Reshaping a minibinder against a bacterial cytochrome c domain

The target, a cytochrome c domain-containing protein from Burkholderiaceae: MRRRCRYAALTLALAAMTSFAGAQTACGPDDAGCAIFNGQHPMAAHLRDDDRPLPAWTTRCVNCHVATPKSAAFAPPLTHDTLLAAASRRGGPISHYDEAAFCRAVRDGIDPAGVLLRKSMPRYRVSDAECAALWRFVMNR

The 76-residue starting minibinder: MNVLVERLINAYNREGSDLEAFVDFIRENRKEFRESFKLLSGDFGSAEEFKEELLDALPDEKEFAEEMEKFYKEFQ

Modelled complex:
Amino acid sequence: MRRRCRYAALTLALAAMTSFAGAQTACGPDDAGCAIFNGQHPMAAHLRDDDRPLPAWTTRCVNCHVATPKSAAFAPPLTHDTLLAAASRRGGPISHYDEAAFCRAVRDGIDPAGVLLRKSMPRYRVSDAECAALWRFVMNR
Amino acid sequence: MNVLVERLINAYNREGSDLEAFVDFIRENRKEFRESFKLLSGDFGSAEEFKEELLDALPDEKEFAEEMEKFYKEFQ
Repeated sequence: MRRRCRYAALTLALAAMTSFAGAQTACGPDDAGCAIFNGQHPMAAHLRDDDRPLPAWTTRCVNCHVATPKSAAFAPPLTHDTLLAAASRRGGPISHYDEAAFCRAVRDGIDPAGVLLRKSMPRYRVSDAECAALWRFVMNR
Repeated sequence: MNVLVERLINAYNREGSDLEAFVDFIRENRKEFRESFKLLSGDFGSAEEFKEELLDALPDEKEFAEEMEKFYKEFQ
């Protein structure tokens, strides 16, 4: 359901309001990865060990993986450099992401070295096309 | 940090830290937020304990923490 922003930036002058998303980055019309990352295309998700669906407002990648002016990000940046770097993550062996490992992490919460991601990182139900679009988006960050 | 606390702070700050707008957003979506608070709140011993975790993360946002505590009490 599309919520309205009380202060529309680029919408019609009908006092259109987006759902608490008035500061959201505008995505290109065919940029599915951008729409997923910013929560304009919500994805079904659940917490680790919990099959109850998460509410859409709690599943936006941008909310945890991007800092705001007032606070550091709660989760590592999802950028080309941070994902492709060979590094120890969460105390595991040295590893790096590629598209397949990224999509396994997004779906199953398992990083490239086999380490479980935090419970707070949702496990998403994404198609191969959606995950490829998301991977392409984060590789351009 | 507790998942509910994390999500509330993230949503609040992502949308410009506008408390009035955030409170209105919760009110306009009361059923969804009630479900979310129940799903995500974990095992706080009291609403005061929930508020204190918010204040620990955002010490300059006392009014935000107070408003979230009110919702926490309402949604129990």

The binder's first two helices lie across a site that includes the target's Trp57, Thr58, Asn63 and Phe74. Its first helix runs along this patch, while its second meets target Trp57 and the loop just before it. All structures and outcomes here are computer predictions, with no laboratory measurement behind them.

Each trial alters the best design so far and is compared with it. Residues belong to the binder unless marked as the target's.

1. Problem: What does R14M/A21N/F25Y do? Arg14 hydrogen-bonds to the backbone of target Val62 and Val66 and rests against target Asn63; Ala21 and Phe25 make no lasting contact. Solution: The modelled interaction gets weaker, and the starting design stays. No reliable binding arrangement emerges. Methionine cannot donate arginine's hydrogen bonds, a plausible cause, though the other swaps may contribute.

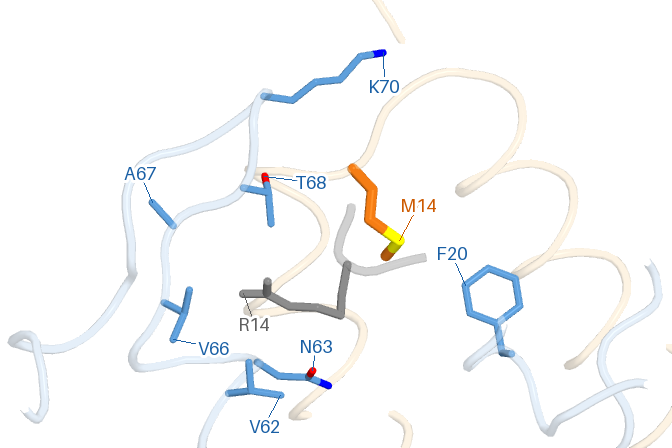
R14M, laid onto the earlier design's pose near target Val62, Asn63 and Val66, with the old side chain gray, the new one orange and target residues blue. These views use one predicted model apiece and draw its polar contacts as dashes; the text counts only contacts that most of the models share.

2. Problem: How does E15L/F33V fare? Glu15 forms a salt bridge with target Arg60, and Phe33 lies against target Trp57. Solution: It scores far above the starting design and is carried forward. Leu15 meets target Phe20, Val33 only grazes target Trp57, and Phe25 now reaches that tryptophan. New nonpolar contacts may outweigh the lost salt bridge, but neither swap can be credited alone.

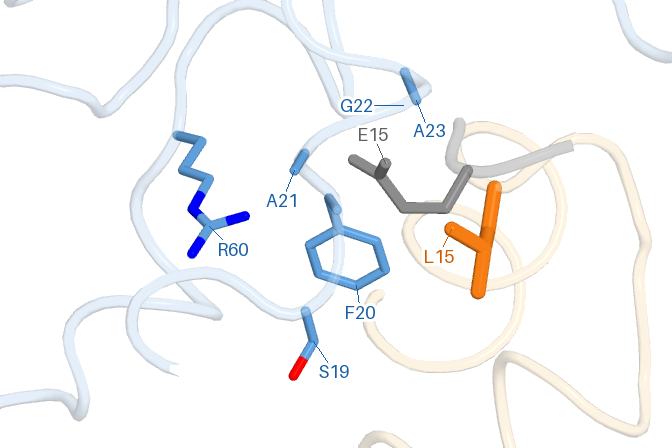
E15L beside target Phe20 and Arg60.

3. Problem: What happens with R7I/R14M? Arg7 lies against target Trp57 and Thr58 and hydrogen-bonds to the backbone of target Thr58 and Ser120. Arg14 bonds to target Val62 and Val66. Solution: The pair is predicted to be very damaging and is dropped. The binder's placement becomes uncertain, probably because neither nonpolar side chain can supply hydrogen bonds to backbone oxygens.

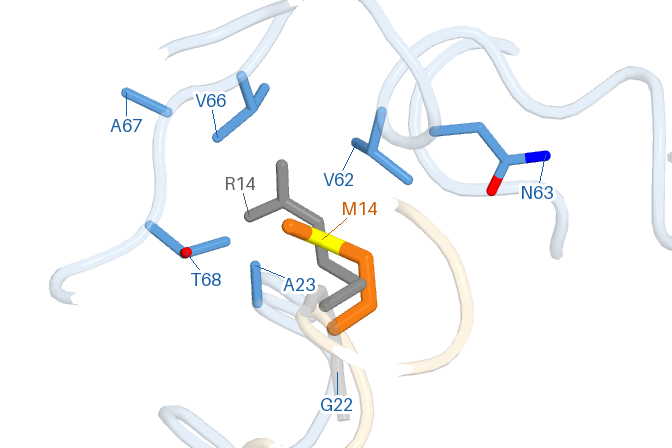
R14M with target Val62, Asn63 and Val66.

4. Problem: Where does R14Q/D24V/L40V lead? Arg14 holds the backbone of target Val62 and Val66. In the second helix, Leu40 touches target Thr58, while Asp24 has no regular partner. Solution: This variant scores far below the best design so far, with no dependable fit. Glutamine can donate hydrogen bonds but is shorter than arginine and uncharged, so polarity alone may not suffice. The valines could also unsettle their helix.

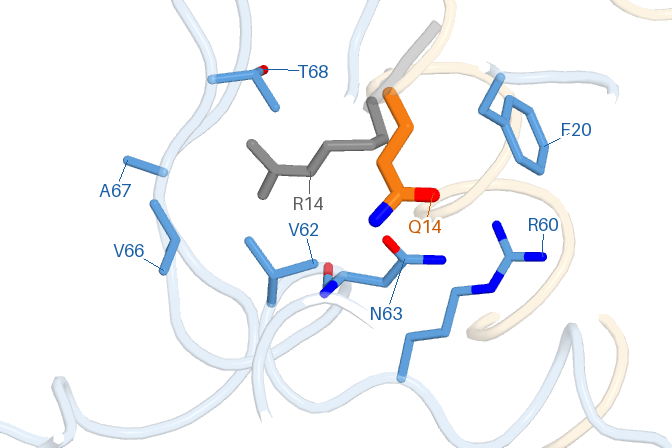
R14Q, overlaid on the earlier design's pose, near target Val62, Asn63 and Val66.

5. Problem: What comes of E6D/E20F/E32T? Glu6 touches target Phe74, forms a salt bridge with target Arg118 and hydrogen-bonds to target Ser120. Glu32 lies on target Pro55 and Trp57 and bonds to the backbone of target Ala56. Glu20 has no stable contact. Solution: The modelled interaction gets much weaker, and the position of the binder is left unresolved. Both contacting glutamates become shorter residues, which may fail to reach their partners.

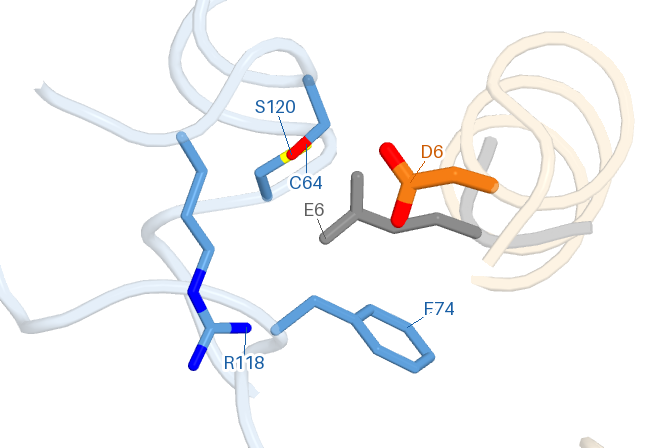
E6D among target Phe74, Arg118 and Ser120.

6. Problem: What is the effect of S17L/F25W? Ser17, in the loop after the first helix, touches target Lys70; Phe25 sits against target Phe20 and Trp57. Solution: The pair is predicted to be helpful and is kept. Both new residues retain those partners. Asn13 gains a hydrogen bond to target Ser71, while Glu61 loses a salt bridge to target Lys70. Tryptophan's broader ring may cover the aromatic patch better, though Leu17 could share the credit.

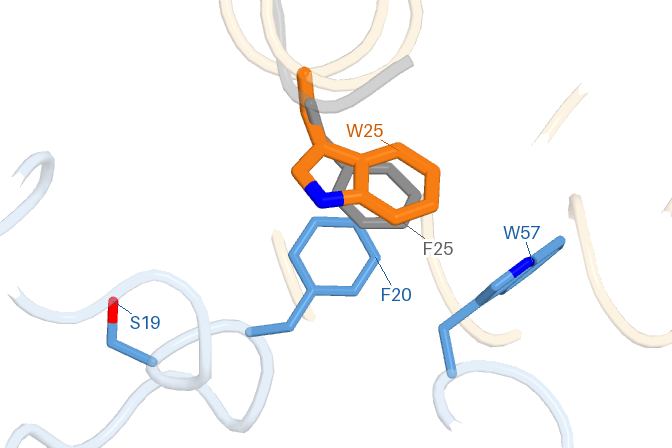
F25W next to target Phe20 and Trp57.

7. Problem: What about R34K/F44Y? Neither Arg34, in the second helix, nor Phe44, in a loop, touches the target consistently. Solution: The variant scores below the best design so far and is set aside. The new residues also stay clear of the target, and Arg14 adds a contact with target Val66. These contacts do not explain the decline.

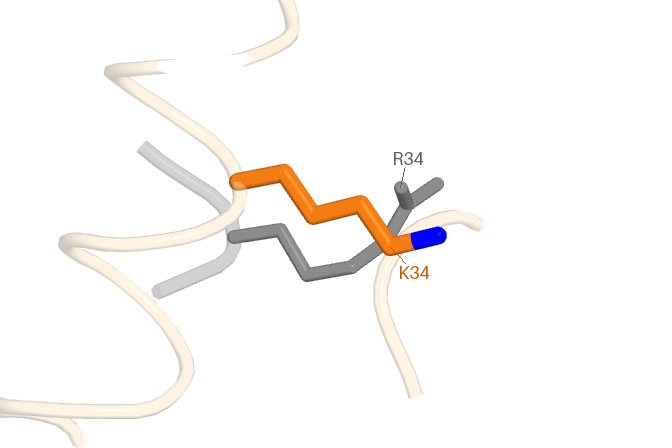
R34K, with no target residue close enough to be drawn.

8. Problem: How does the design respond to M1E/L15F/L39K? Met1 touches target Phe74, Leu15 meets target Phe20, and Leu39 rests on target Arg52, Leu54 and Pro55. Solution: The modelled interaction weakens sharply, leaving no trustworthy complex. Two nonpolar contacts become charged, and Lys39 would sit near the like charge of target Arg52. That may be the trouble, although the bulkier Phe15 is also a candidate.

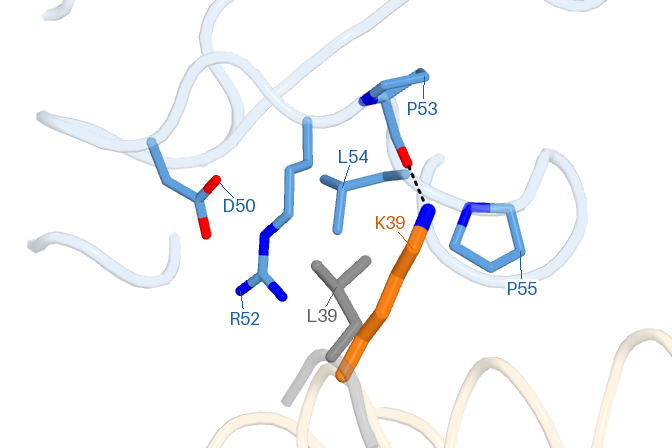
L39K by target Arg52, Leu54 and Pro55.

9. Problem: What follows from R7D/R14H/N29S? Arg7 bonds to the backbone of target Thr58 and Ser120. Arg14 now bonds to that of target Val66 and lies along target Asn63 and Thr68. Asn29 brushes target Met17. Solution: The set is predicted to be highly harmful, and the binder finds no clear placement. Aspartate offers backbone oxygens no donor, and histidine probably lacks arginine's reach.

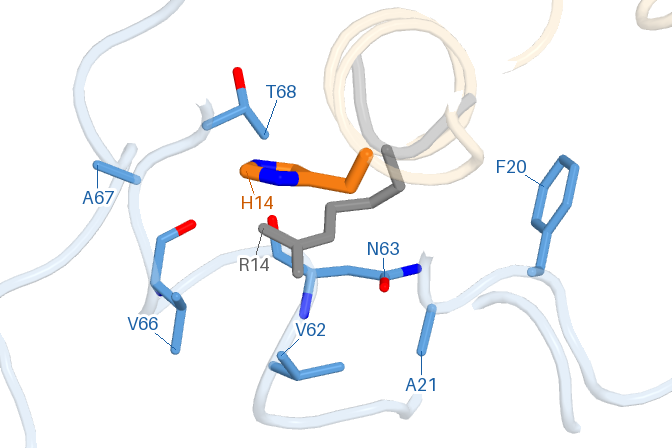
R14H, placed on the earlier design's pose, near target Asn63, Val66 and Thr68.

10. Problem: What does L8F/L15I/G16A bring? Leu8 grazes target Trp57, Leu15 contacts target Phe20, and Gly16 lightly touches target Lys70. Solution: It scores well below the best design so far. Yet Phe8 sits more fully against target Trp57, and the other two keep their contacts, so the interface gives no clear reason. Strain within the binder, perhaps from replacing a loop glycine, is one possibility.

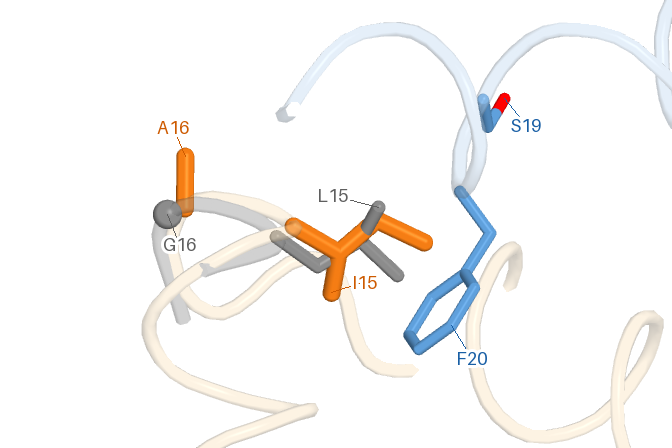
L15I and G16A near target Ser19 and Phe20.

11. Problem: How does R14L/L17F turn out? Arg14 bonds to target Val66, and Leu17 leans on target Lys70. Solution: The modelled interaction gets far weaker, with no convincing arrangement of the two chains. Leucine cannot make the backbone hydrogen bond, a likely cost that obscures whatever Phe17 does.

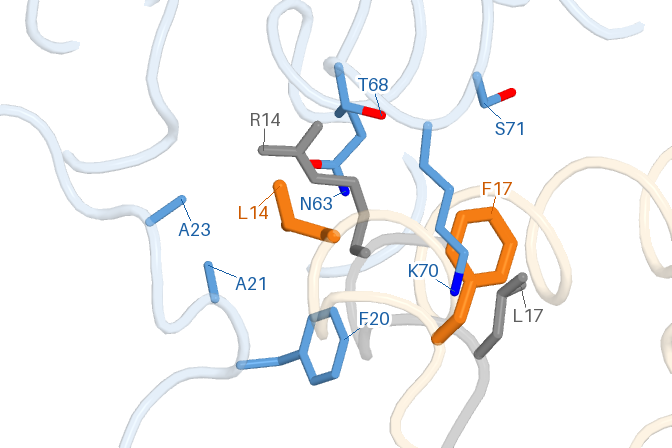
R14L and L17F with target Asn63, Thr68 and Lys70.

12. Problem: What results from R14K/F22D? Arg14 lies along target Asn63 and Thr68, and Phe22 meets target Phe20. Solution: The swaps are predicted to be severely damaging, and how the binder sits becomes unclear. Lysine keeps the charge but lacks arginine's flat, multi-donor tip. Aspartate also puts a charge where an aromatic contact was, so either could be responsible.

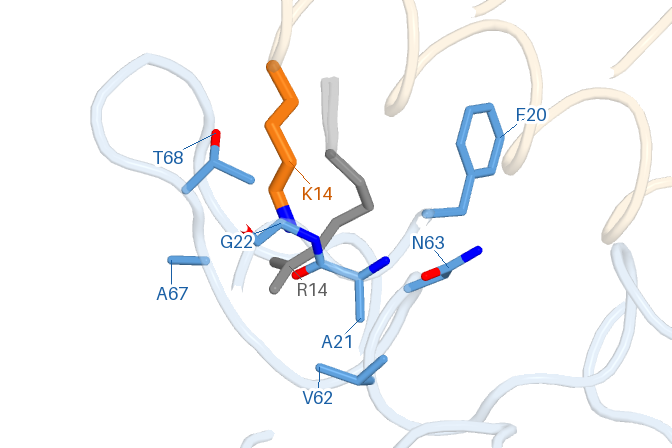
R14K, superimposed on the earlier design's pose, near target Val62, Asn63 and Thr68.

13. Problem: What does E6R/L8F/N13D change? Glu6 pairs with target Arg118 and Ser120, Leu8 skims target Trp57, and Asn13 hydrogen-bonds to target Ser71. Solution: This design scores far below the best design so far and yields no reliable complex. Arg6 would face another positive charge in target Arg118, suggesting repulsion. Phe8 also appeared in trial 10 and may share the blame.

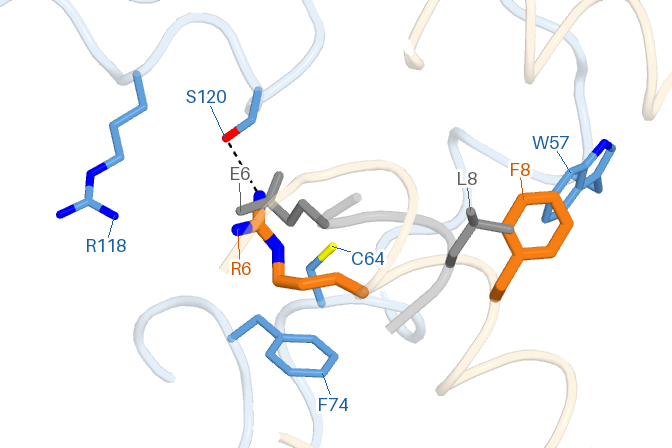
E6R and L8F with target Trp57, Phe74 and Arg118.

14. Problem: How does E28I/L40Q perform? Glu28 has no lasting partner, and Leu40 makes light contact with target Leu47, Leu54 and Thr58. Solution: The modelled interaction weakens greatly, and the fit becomes doubtful. Such light contacts hardly explain it. Since the variant with valine here also lost, leucine's shape may suit this largely nonpolar spot, though neither swap was tried alone.

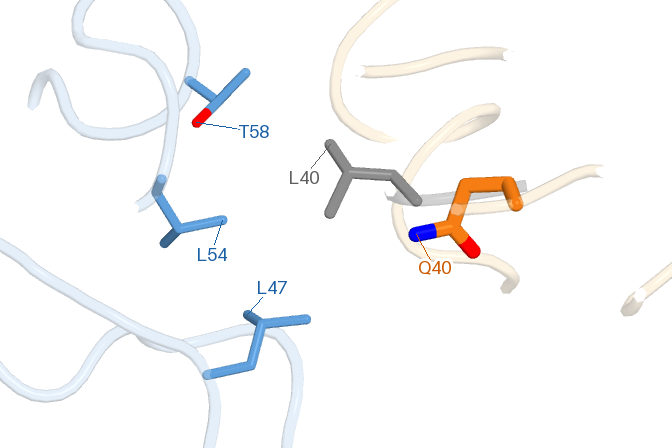
L40Q, laid onto the earlier design's pose, beside target Leu47, Leu54 and Thr58.

15. Problem: What happens under R14K/E61D? Arg14 bonds to the backbone of target Val66, while Glu61, in a loop, no longer has a regular contact. Solution: The pair is predicted to be strongly harmful. Lys14 still lies along target Asn63 and Thr68, but the hydrogen bond is gone, and Ala11, Leu15 and Phe22 lose target Phe20. With Asp61 making no stable contact, this suggests that positive charge alone cannot replace Arg14.

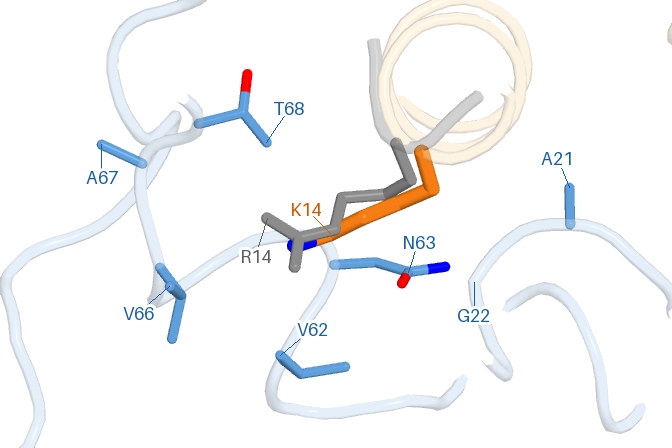
R14K near target Asn63, Val66 and Thr68.

16. Problem: What is the result of R7D/L17Q? Arg7 rests on target Trp57 and bonds to target Thr58 and Ser120; Leu17 touches target Lys70. Solution: The variant scores far below the best design so far, without a settled position on the target. As in trial 9, a short acidic side chain probably cannot bridge the target's backbone oxygens. The role of Gln17 remains open.

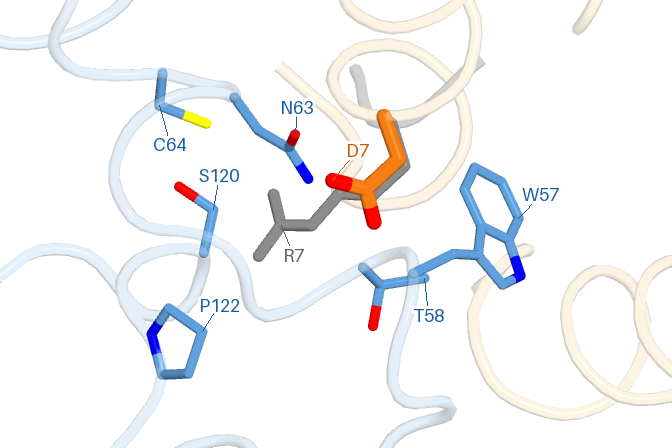
R7D among target Trp57, Thr58 and Ser120.

17. Problem: Where does R14L/L17Y/F22I leave the design? Arg14 bonds to target Val66, Leu17 meets target Lys70, and Phe22 touches target Phe20. Solution: The modelled interaction is much weaker, and no credible docking emerges. Tyr17 and Ile22 may contribute, but the loss of Arg14's hydrogen bonding is the recurring suspect.

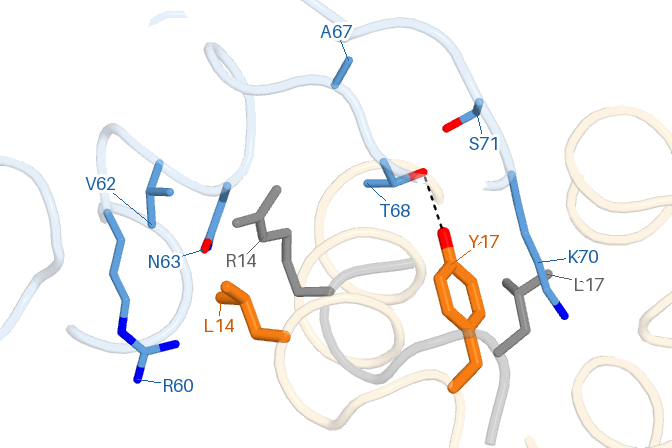
R14L and L17Y by target Asn63, Thr68 and Lys70.

18. Problem: What does E6W/W25V do? Glu6 contacts target Phe74, Arg118 and Ser120, while Trp25 covers target Phe20 and Trp57. Solution: The swaps are predicted to be very damaging, leaving the binding arrangement in doubt. Tryptophan cannot form Glu6's salt bridge, and valine is probably too small to span the aromatic patch.

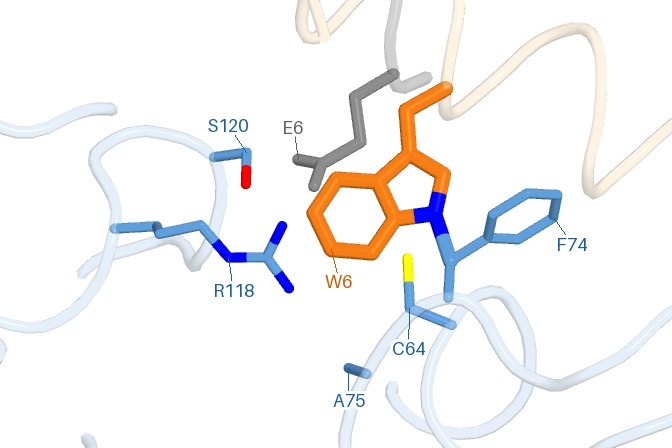
E6W with target Phe74, Arg118 and Ser120.

19. Problem: How does I9V/A11Q/L17G fare? Ile9 touches target Phe74, Ala11 meets target Phe20 and Trp57, and Leu17 leans on target Lys70. Solution: The set is predicted to be advantageous and is kept. Val9 retains target Phe74, Gln11 lies on target Trp57, and Gly17 only brushes target Lys70, which Asn13 now meets. Asn10 and Arg14 gain hydrogen bonds to target Asn63, while Met1 loses target Phe74, and Leu15 and Phe22 lose target Phe20. The added bonds may outweigh those losses, but no single swap is isolated.

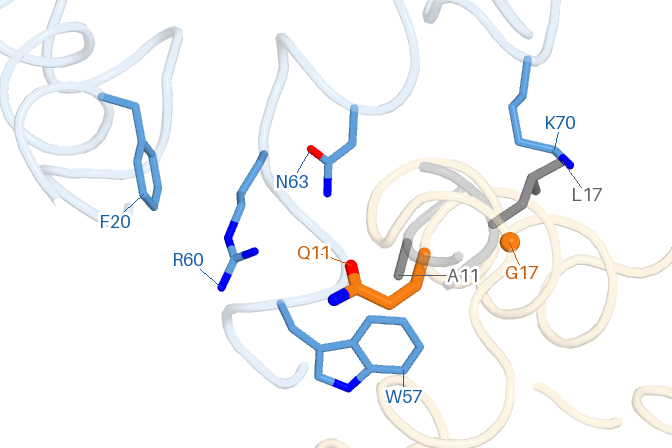
A11Q and L17G with target Trp57, Asn63 and Lys70.

The best design overall comes from trial 19 and carries I9V/A11Q/E15L/S17G/F25W/F33V relative to the start. It scores far above the starting design, and its interface is predicted with confidence.

Its sequence: MNVLVERLVNQYNRLGGDLEAFVDWIRENRKEVRESFKLLSGDFGSAEEFKEELLDALPDEKEFAEEMEKFYKEFQ

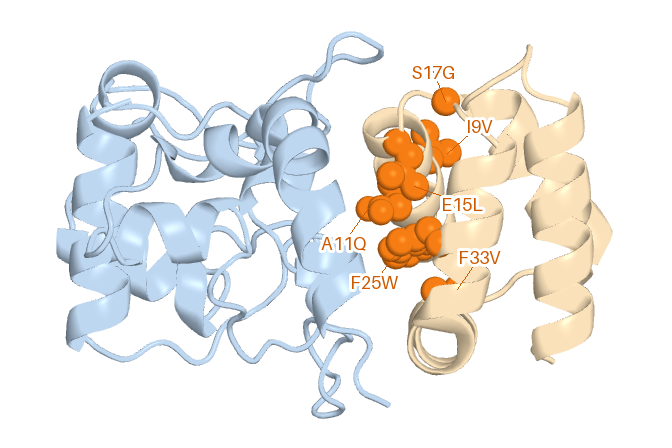
The whole final complex, with the target pale blue, the binder pale orange and side chains that differ from the start as orange spheres.

What does this target want from a binder? Because swaps always come in groups, preferences at single positions are inferences. The predictions favor long hydrogen-bond donors on the first helix: Arg7 for the backbone of target Thr58 and Ser120, and Arg14 for that of target Val62, Asn63 and Val66, with Asn10 also bonding to target Asn63. Every variant replacing either arginine does worse, even with lysine at 14. Glutamate is favored at 6, beside target Phe74, although its salt bridge is absent from the final model.

The predictions also favor surrounding target Trp57, with a large aromatic at 25, Gln11 and Glu32 alongside, and Ser36 supplying a hydrogen bond. Nonpolar side chains suit position 9, against target Phe74, and positions 39 and 40, near target Pro55 and Leu47. Position 17 seems more permissive, with both leucine and glycine appearing in improved designs. The salt bridge to target Arg60 and the contacts with target Phe20 look dispensable. The changes to avoid are replacing either arginine, shortening the contacting glutamates, shrinking Trp25, and placing positive charge at 6 or 39, next to the target's own arginines.